The target is a nucleotidyltransferase family protein from Pseudovibrio.

Target sequence: MKRATEEQLVEFLRELVVANPVLTELLATAERLELPDAWIVSGAIYQNVWNALLGYPQGYGIKDYDLIYFDGSDLSWEAEDAVIRRVEAATQAMNIPVEVRNQARVHLWFPERFGTCYPRLSSATQSLEFYASKTHAVAVARTPETGQIKVHAPFGLRAVFEMELVPNYRIDNKATHLEKSARLKRLWPPVKIVDW

Starting nanobody (VHH), numbered sequentially along the chain: QWQLVESGGGLVQAGGSLRLSCTASGFTVRENILGWYRQTAGNEREWVAFIFRSGVEIYADSVKGRFTISRDNAKNTVYLQMNSLKPEDTAVYYCAAIKRRTGRYSWGQGTPVTVSS

None of these binders has been made or assayed; all structures and binding effects are computed predictions.

## Round 1: Val56Ile + Gly103Arg

In simulations of the complex, the Val56Ile + Gly103Arg variant binds far less favorably than the starting design, which remains the parent (the best design so far). The binder's Val56, in CDR2, has no stable target contact, while Gly103, in CDR3, forms a main-chain hydrogen bond with target Ala19. The variant cannot be placed reliably on the target. An arginine side chain may obstruct that close backbone approach, but neither substitution is tested alone.

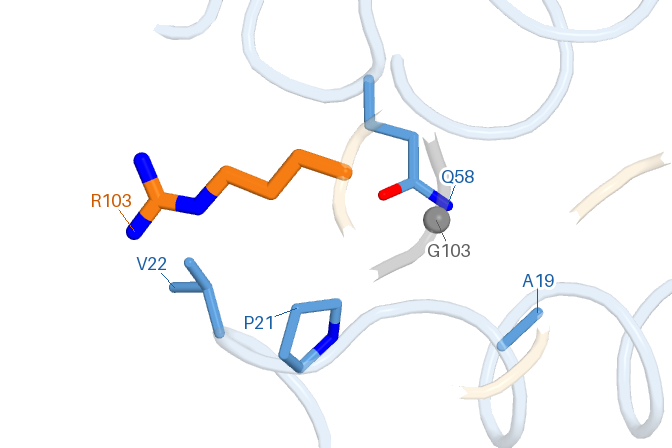
Gly103Arg near target Ala19, Pro21, Val22 and Gln58, with the old side chain in gray, the new one in orange and target residues in blue. Throughout, dashed lines are the polar contacts of just the one model drawn; the text goes by what most predictions agree on, which may be fewer bonds.

## Round 2: Ser54His

This round examines Ser54His, and predicted binding is essentially unaffected. In CDR2, serine lightly brushes target Glu11 and Glu15, whereas histidine brushes only Glu11. The binder's neighboring Arg53 gains a salt bridge with target Glu15, without a net benefit. The parent is kept.

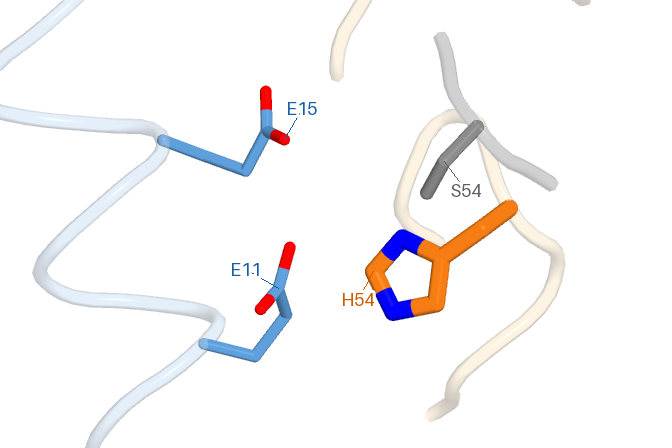
Ser54His with target Glu11 and Glu15.

## Round 3: Tyr105Phe

According to the model, Tyr105Phe likely has little effect on binding. This CDR3 ring loses its hydroxyl, stays against target Gly55 and also meets target Ala52. Elsewhere, binder Phe50 trades target Phe12 for Ala52, binder Ser54 gains a hydrogen bond to target Glu15, and binder Trp47 loses its main-chain bond with target Leu53. These gains and losses may cancel, and Tyr105 stays in the parent.

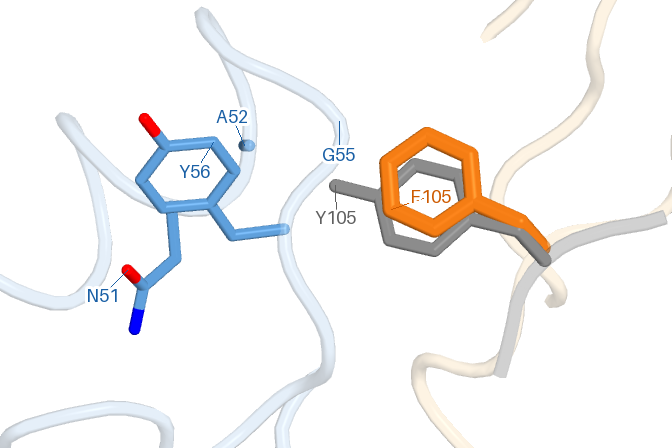
Tyr105Phe beside target Asn51, Ala52, Gly55 and Tyr56.

## Round 4: Arg101Asn

Arg101Asn is predicted to be about neutral for binding. The CDR3 arginine only grazes target Pro21, and the shorter, uncharged asparagine makes similarly faint contact with target Val18, Ala19 and Pro21. Neither side chain appears to contribute much. Binder Arg53 again gains a salt bridge with target Glu15, and the parent is unchanged.

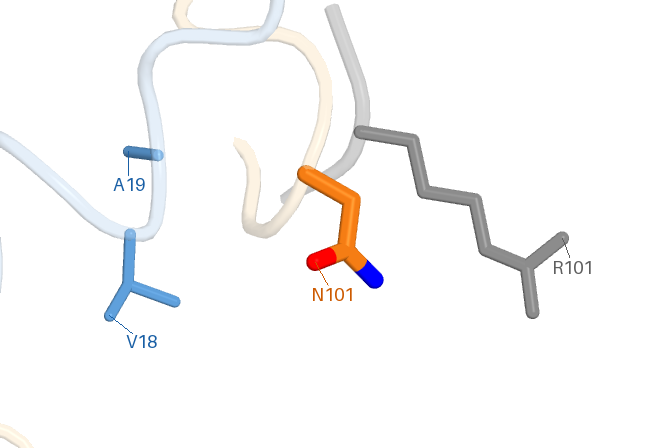
Arg101Asn with target Val18 and Ala19.

## Round 5: Arg101Trp

Given Arg101Trp, the model expects largely unaltered binding. Where arginine sits at the fringe of the interface, the indole rests on Val18 in a target helix, a reasonable nonpolar pairing. The salt bridge from binder Arg53 to target Glu15 also appears. These added contacts bring no clear advantage, and the substitution is not carried forward.

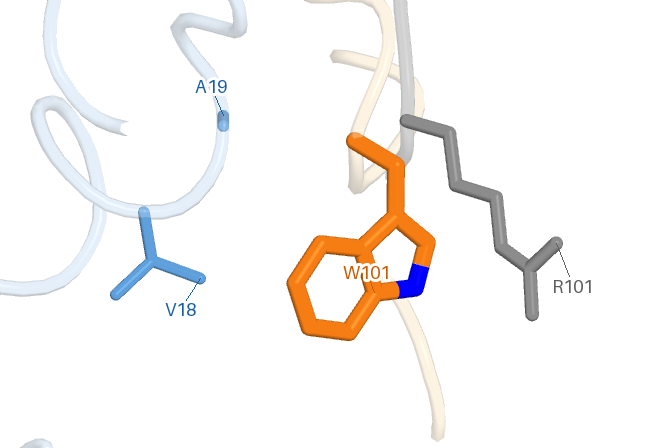
Arg101Trp with target Val18 and Ala19.

## Round 6: Phe52Arg

In the modelled complex, the Phe52Arg variant binds much less favorably than the parent. The binder's Phe52, in CDR2, lies against Phe12 and Glu15 on a target helix, and with arginine no dependable binding arrangement emerges. Although arginine could in principle pair with the glutamate, a long, charged side chain probably fits poorly beside the target's aromatic ring. The parent stands.

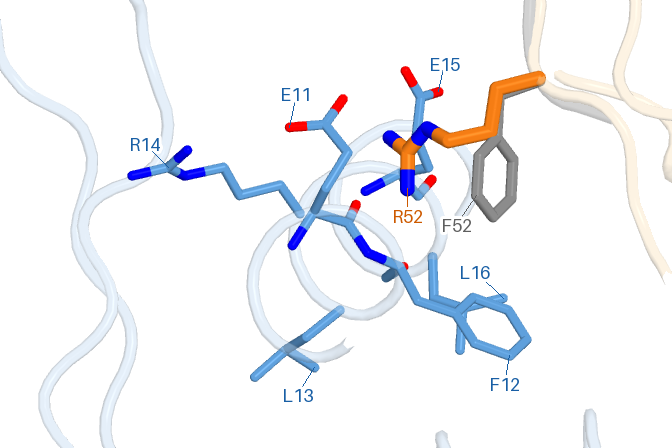
Phe52Arg overlaid on the parent's pose, among target residues including Glu11, Phe12, Glu15 and Leu16.

## Round 7: Lys99Asp + Tyr105Arg

Here Lys99Asp + Tyr105Arg is examined, and the pair enhances predicted binding. Both positions are in CDR3. Residue 99 only skims target Ala19, whether lysine or aspartate. At 105, tyrosine's packing against target Gly55 gives way to a hydrogen bond from arginine to the backbone of target Tyr56.

A long hydrogen-bond donor plausibly suits the accessible backbone of this target loop, though the charge reversal at 99 may also contribute. Both substitutions pass into the new parent.

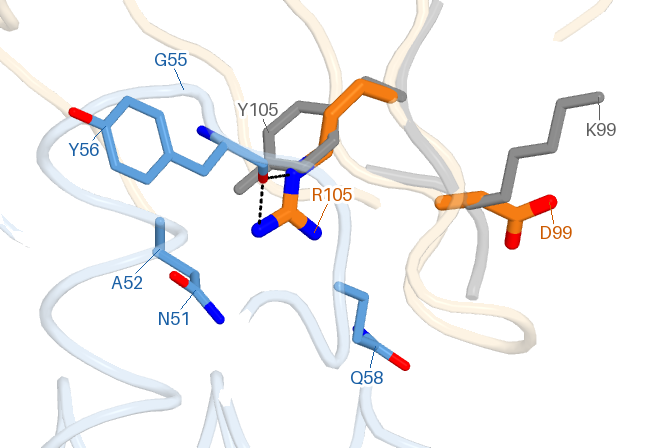
Lys99Asp + Tyr105Arg with target Asn51, Ala52, Gly55, Tyr56 and Gln58.

## Round 8: Gly103Val

The model indicates that Gly103Val likely diminishes binding sharply. Glycine's backbone bonds to that of target Ala19, while the valine variant has no well-defined position on the target. Glycine can approach closely and adopt backbone angles that other residues disfavor, and a branched side chain may interfere with either. The parent keeps Gly103.

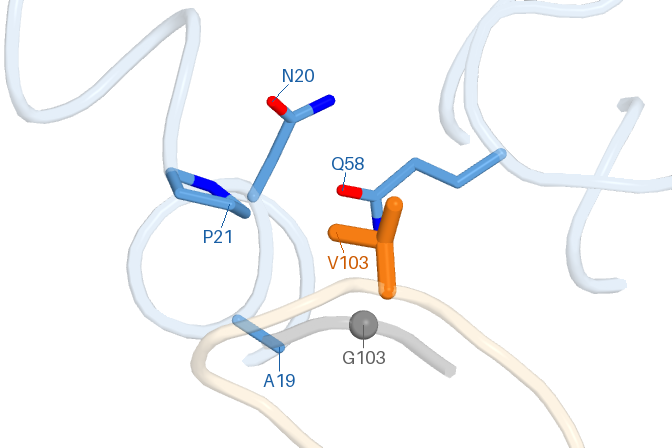
Gly103Val overlaid on the parent's pose, near target Ala19, Asn20, Pro21 and Gln58.

## Round 9: Thr102Met

Thr102Met is unfavorable for computed binding. Threonine, in CDR3, makes glancing contact with target Ala19, Pro21 and Gln58, and methionine retains only the touch on Pro21. Binder Arg100 and Arg105 gain packing against target Ala19 and Gly55, respectively, but binder Gly103 loses its main-chain bond to Ala19. That loss next door may outweigh the added packing. The substitution is dropped.

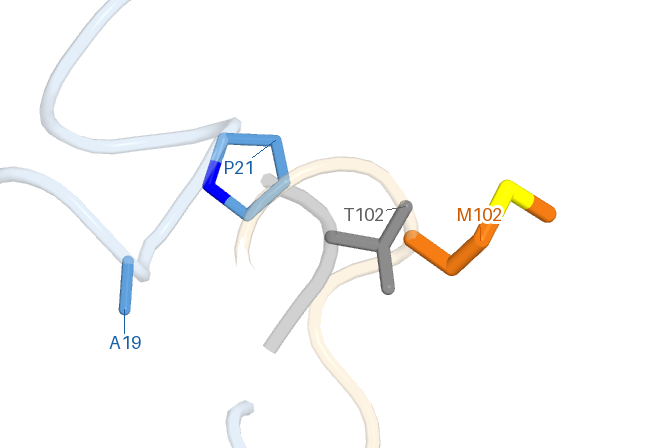
Thr102Met with target Ala19 and Pro21.

## Round 10: Gly103Trp

With Gly103Trp, the model expects greatly diminished binding. The largest side chain replaces the glycine that bonds to target Ala19, and no reliable complex results. Together with the valine and arginine variants, this suggests that the position needs glycine's small size or flexibility. The parent is retained.

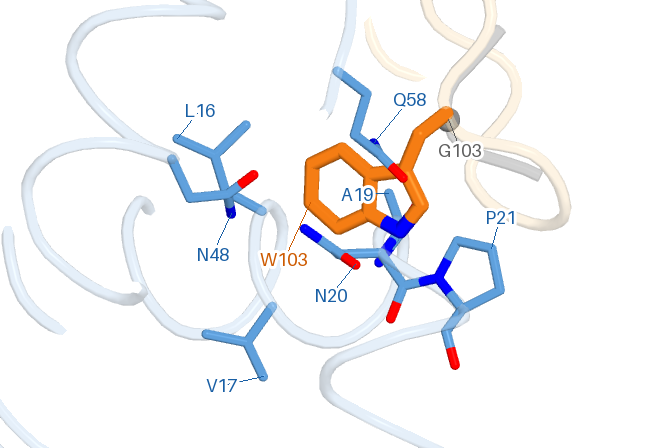
Gly103Trp overlaid on the parent's pose, among target residues including Leu16, Ala19, Pro21, Asn48 and Gln58.

## Round 11: Arg101Tyr

In simulations with the target, the Arg101Tyr variant binds far more favorably than the parent and replaces it. Tyrosine itself only grazes target Val18 and Ala19, along with the Pro21 that arginine reached. The new interactions lie in CDR2, where the backbones of binder Arg53 and Ser54 hydrogen-bond to target Glu15 and binder Ile58 settles against target Phe161.

The effect may therefore be indirect, through how the nanobody sits. Local contacts do not explain why tyrosine differs from asparagine and tryptophan, which were tried on an earlier parent.

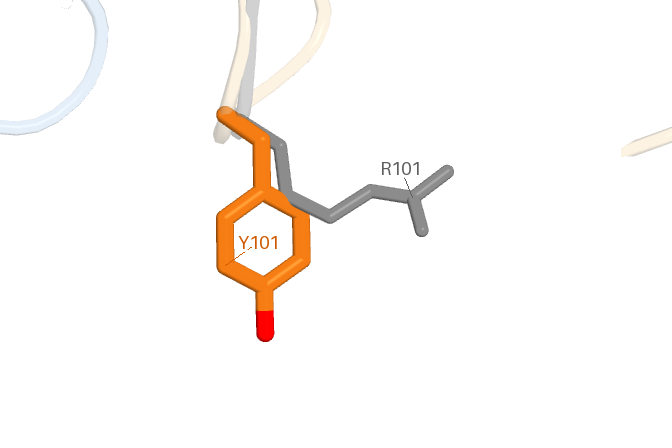
Arg101Tyr, with no target residue near enough to be drawn.

## Round 12: Phe52Ser

This round tests Phe52Ser, which enhances modelled binding. Serine keeps the contact with target Phe12 and gives up the ring's packing against target Glu15. Binder Ile33 now also meets Phe12, and the binder's framework Tyr37 lies against target Leu53 and hydrogen-bonds to its backbone. A smaller residue at 52 may let the surrounding surface fit more closely. The variant becomes the parent.

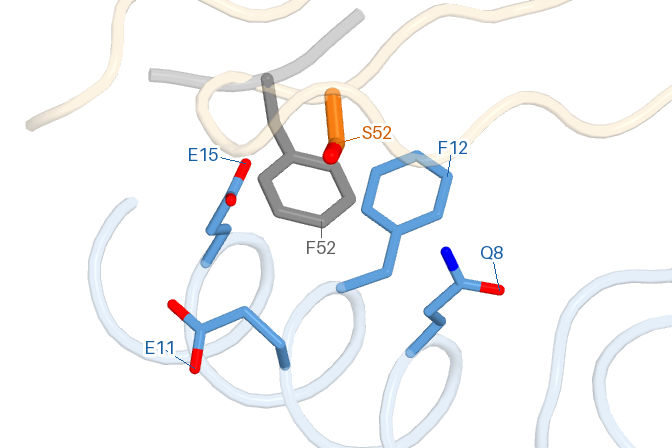
Phe52Ser with target Gln8, Glu11, Phe12 and Glu15.

## Round 13: Val56Glu

By the model's account, Val56Glu likely weakens binding severely. Binder Val56, which had no stable contact in the starting design, now rests on target Gln8 and Phe12. With glutamate, the model finds no convincing placement. A likely cause is the cost of partly burying a carboxylate beside an aromatic ring, on a helix that already carries acidic residues. Valine stays.

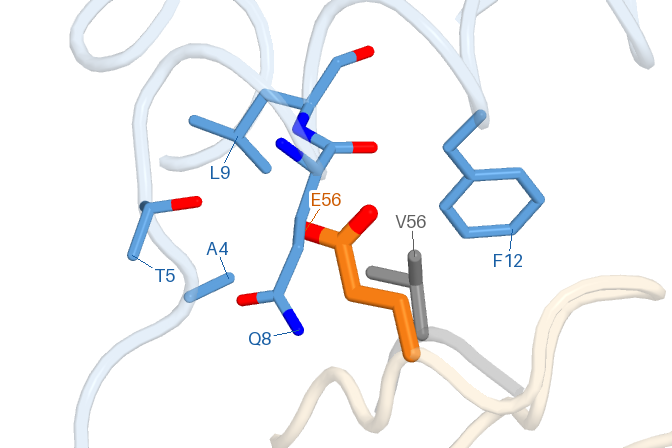
Val56Glu overlaid on the parent's pose, near target Ala4, Thr5, Gln8, Leu9 and Phe12.

## Round 14: Leu34Met

Leu34Met is roughly neutral for predicted binding. Neither residue at this CDR1 position makes lasting contact with the target. This side chain typically points into the nanobody's core, where one hydrophobic residue can plausibly stand in for another. The parent is unchanged.

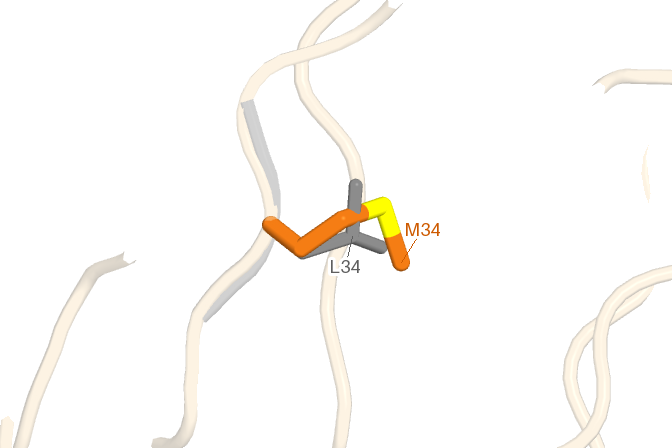
Leu34Met, with no target residue within drawing range.

## Round 15: Ser52Tyr

Given Ser52Tyr, the model expects much weaker binding. Serine fits against target Phe12, whereas the tyrosine variant has no trustworthy docked position. Phenylalanine was tolerated here in earlier parents, so a ring is not excluded outright. Tyrosine's extra hydroxyl, or its bulk in the present fit, may crowd the target helix. The parent keeps Ser52.

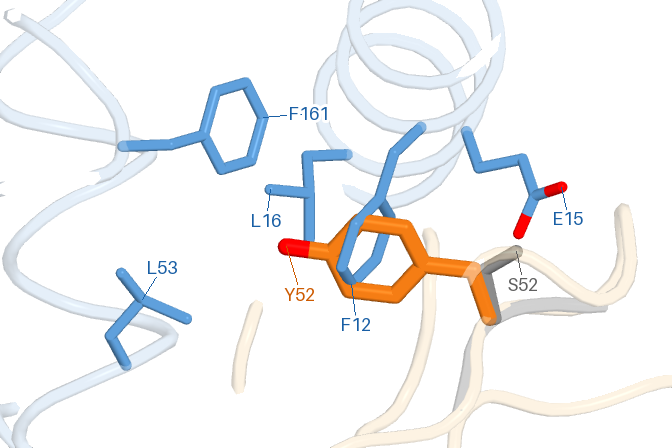
Ser52Tyr overlaid on the parent's pose, near target Phe12, Glu15, Leu16, Leu53 and Phe161.

## Round 16: Ile33Lys + Arg100Tyr

In the simulated complex, the Ile33Lys + Arg100Tyr variant binds far less favorably than the parent. The binder's Ile33, in CDR1, contacts target Phe12, and its Arg100, in CDR3, shares a main-chain hydrogen bond with target Ala19. The variant cannot be positioned with any certainty. Lysine may put a charge into a nonpolar contact, or tyrosine may disturb CDR3, and the effects cannot be separated. Neither substitution is kept.

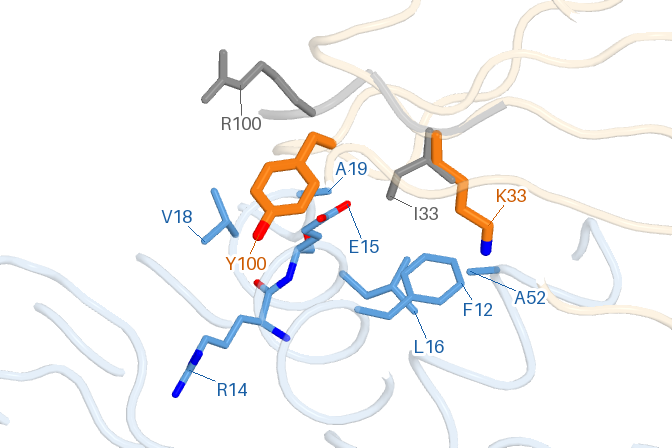
Ile33Lys + Arg100Tyr overlaid on the parent's pose, among target residues including Phe12, Glu15, Val18 and Ala19.

## Round 17: Arg104Glu

Here the substitution is Arg104Glu, and computed binding is about the same. Neither arginine nor glutamate at this CDR3 position engages the target consistently, which probably explains why even a charge reversal is tolerated between the binder's interacting Gly103 and Arg105. The parent keeps Arg104.

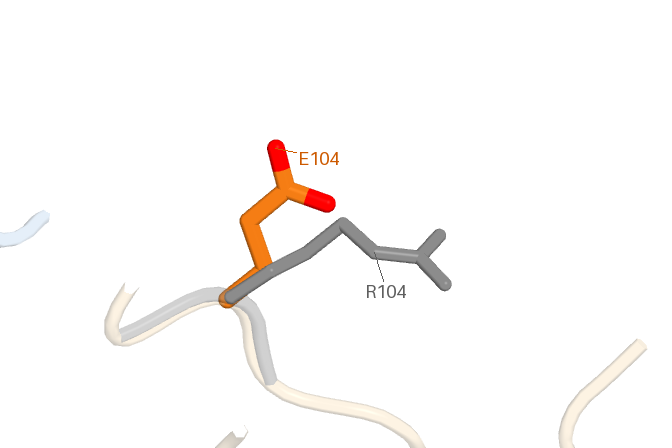
Arg104Glu, with no target residue close enough to appear.

## Round 18: Ile33Thr + Arg105Leu

The model suggests that Ile33Thr + Arg105Leu likely diminishes binding greatly. In the parent, Ile33 lies against target Phe12, while binder Arg105 hydrogen-bonds to the backbones of target Asn51 and Ala52 and runs along target Ala52 and Gly55. The variant yields no reliable arrangement. Threonine offers less nonpolar surface and leucine's side chain cannot donate hydrogen bonds, so either or both could be responsible. The parent stands.

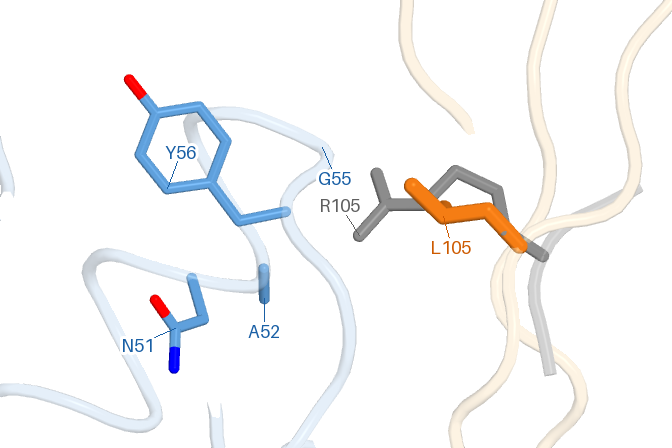
Arg105Leu with target Asn51, Ala52, Gly55 and Tyr56.

## The top-ranked design

The best design of the series is the round 12 variant, which carries Phe52Ser + Lys99Asp + Arg101Tyr + Tyr105Arg. It is predicted to bind far better than the starting design, and its interface is modelled with confidence.

Final sequence: QWQLVESGGGLVQAGGSLRLSCTASGFTVRENILGWYRQTAGNEREWVAFISRSGVEIYADSVKGRFTISRDNAKNTVYLQMNSLKPEDTAVYYCAAIDRYTGRRSWGQGTPVTVSS

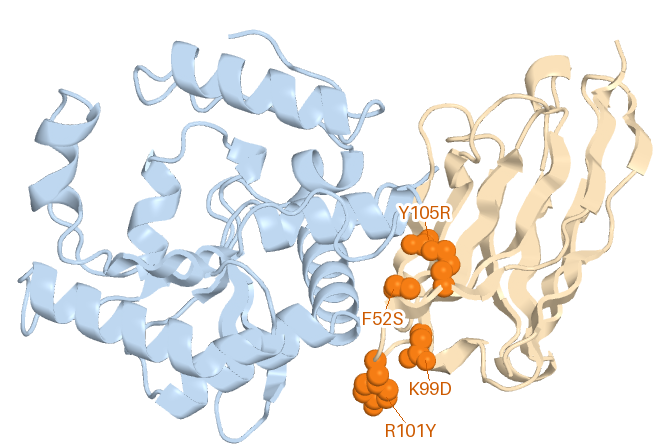
The whole final complex, with the target in pale blue, the binder in pale orange and the side chains that differ from the start as orange spheres.

## What this target wants from a binder

The predictions favor uncharged, mostly nonpolar side chains around target Phe12, supplied by binder Ile33, Phe50, Ser52, Val56 and Ile58. This surface continues onto target Leu53, which binder Phe50 and Ile58 share with the framework residues Tyr37 and Trp47, though these four are never varied. At binder position 52, small serine is preferred to phenylalanine.

Around this patch, the models favor hydrogen bonds that involve backbone atoms. The main chains of binder Arg53 and Ser54 engage target Glu15, and those of binder Arg100 and Gly103 engage target Ala19. The side chains of binder Tyr37 and Arg105 bond to the target backbone between Asn51 and Leu53. The preferred CDR3 has glycine at 103, threonine over methionine at 102, and tyrosine at 101 despite its slight direct contact. Arginine at 105 is favored together with aspartate at 99.

Binder positions 34, 54 and 104 tolerate the substitutions tried but gain nothing from them. The predictions argue against arginine or tyrosine at 52, glutamate at 56 and replacing the glycine at 103. They also favor keeping isoleucine at 33 and arginine at 105, although that evidence comes only from paired substitutions.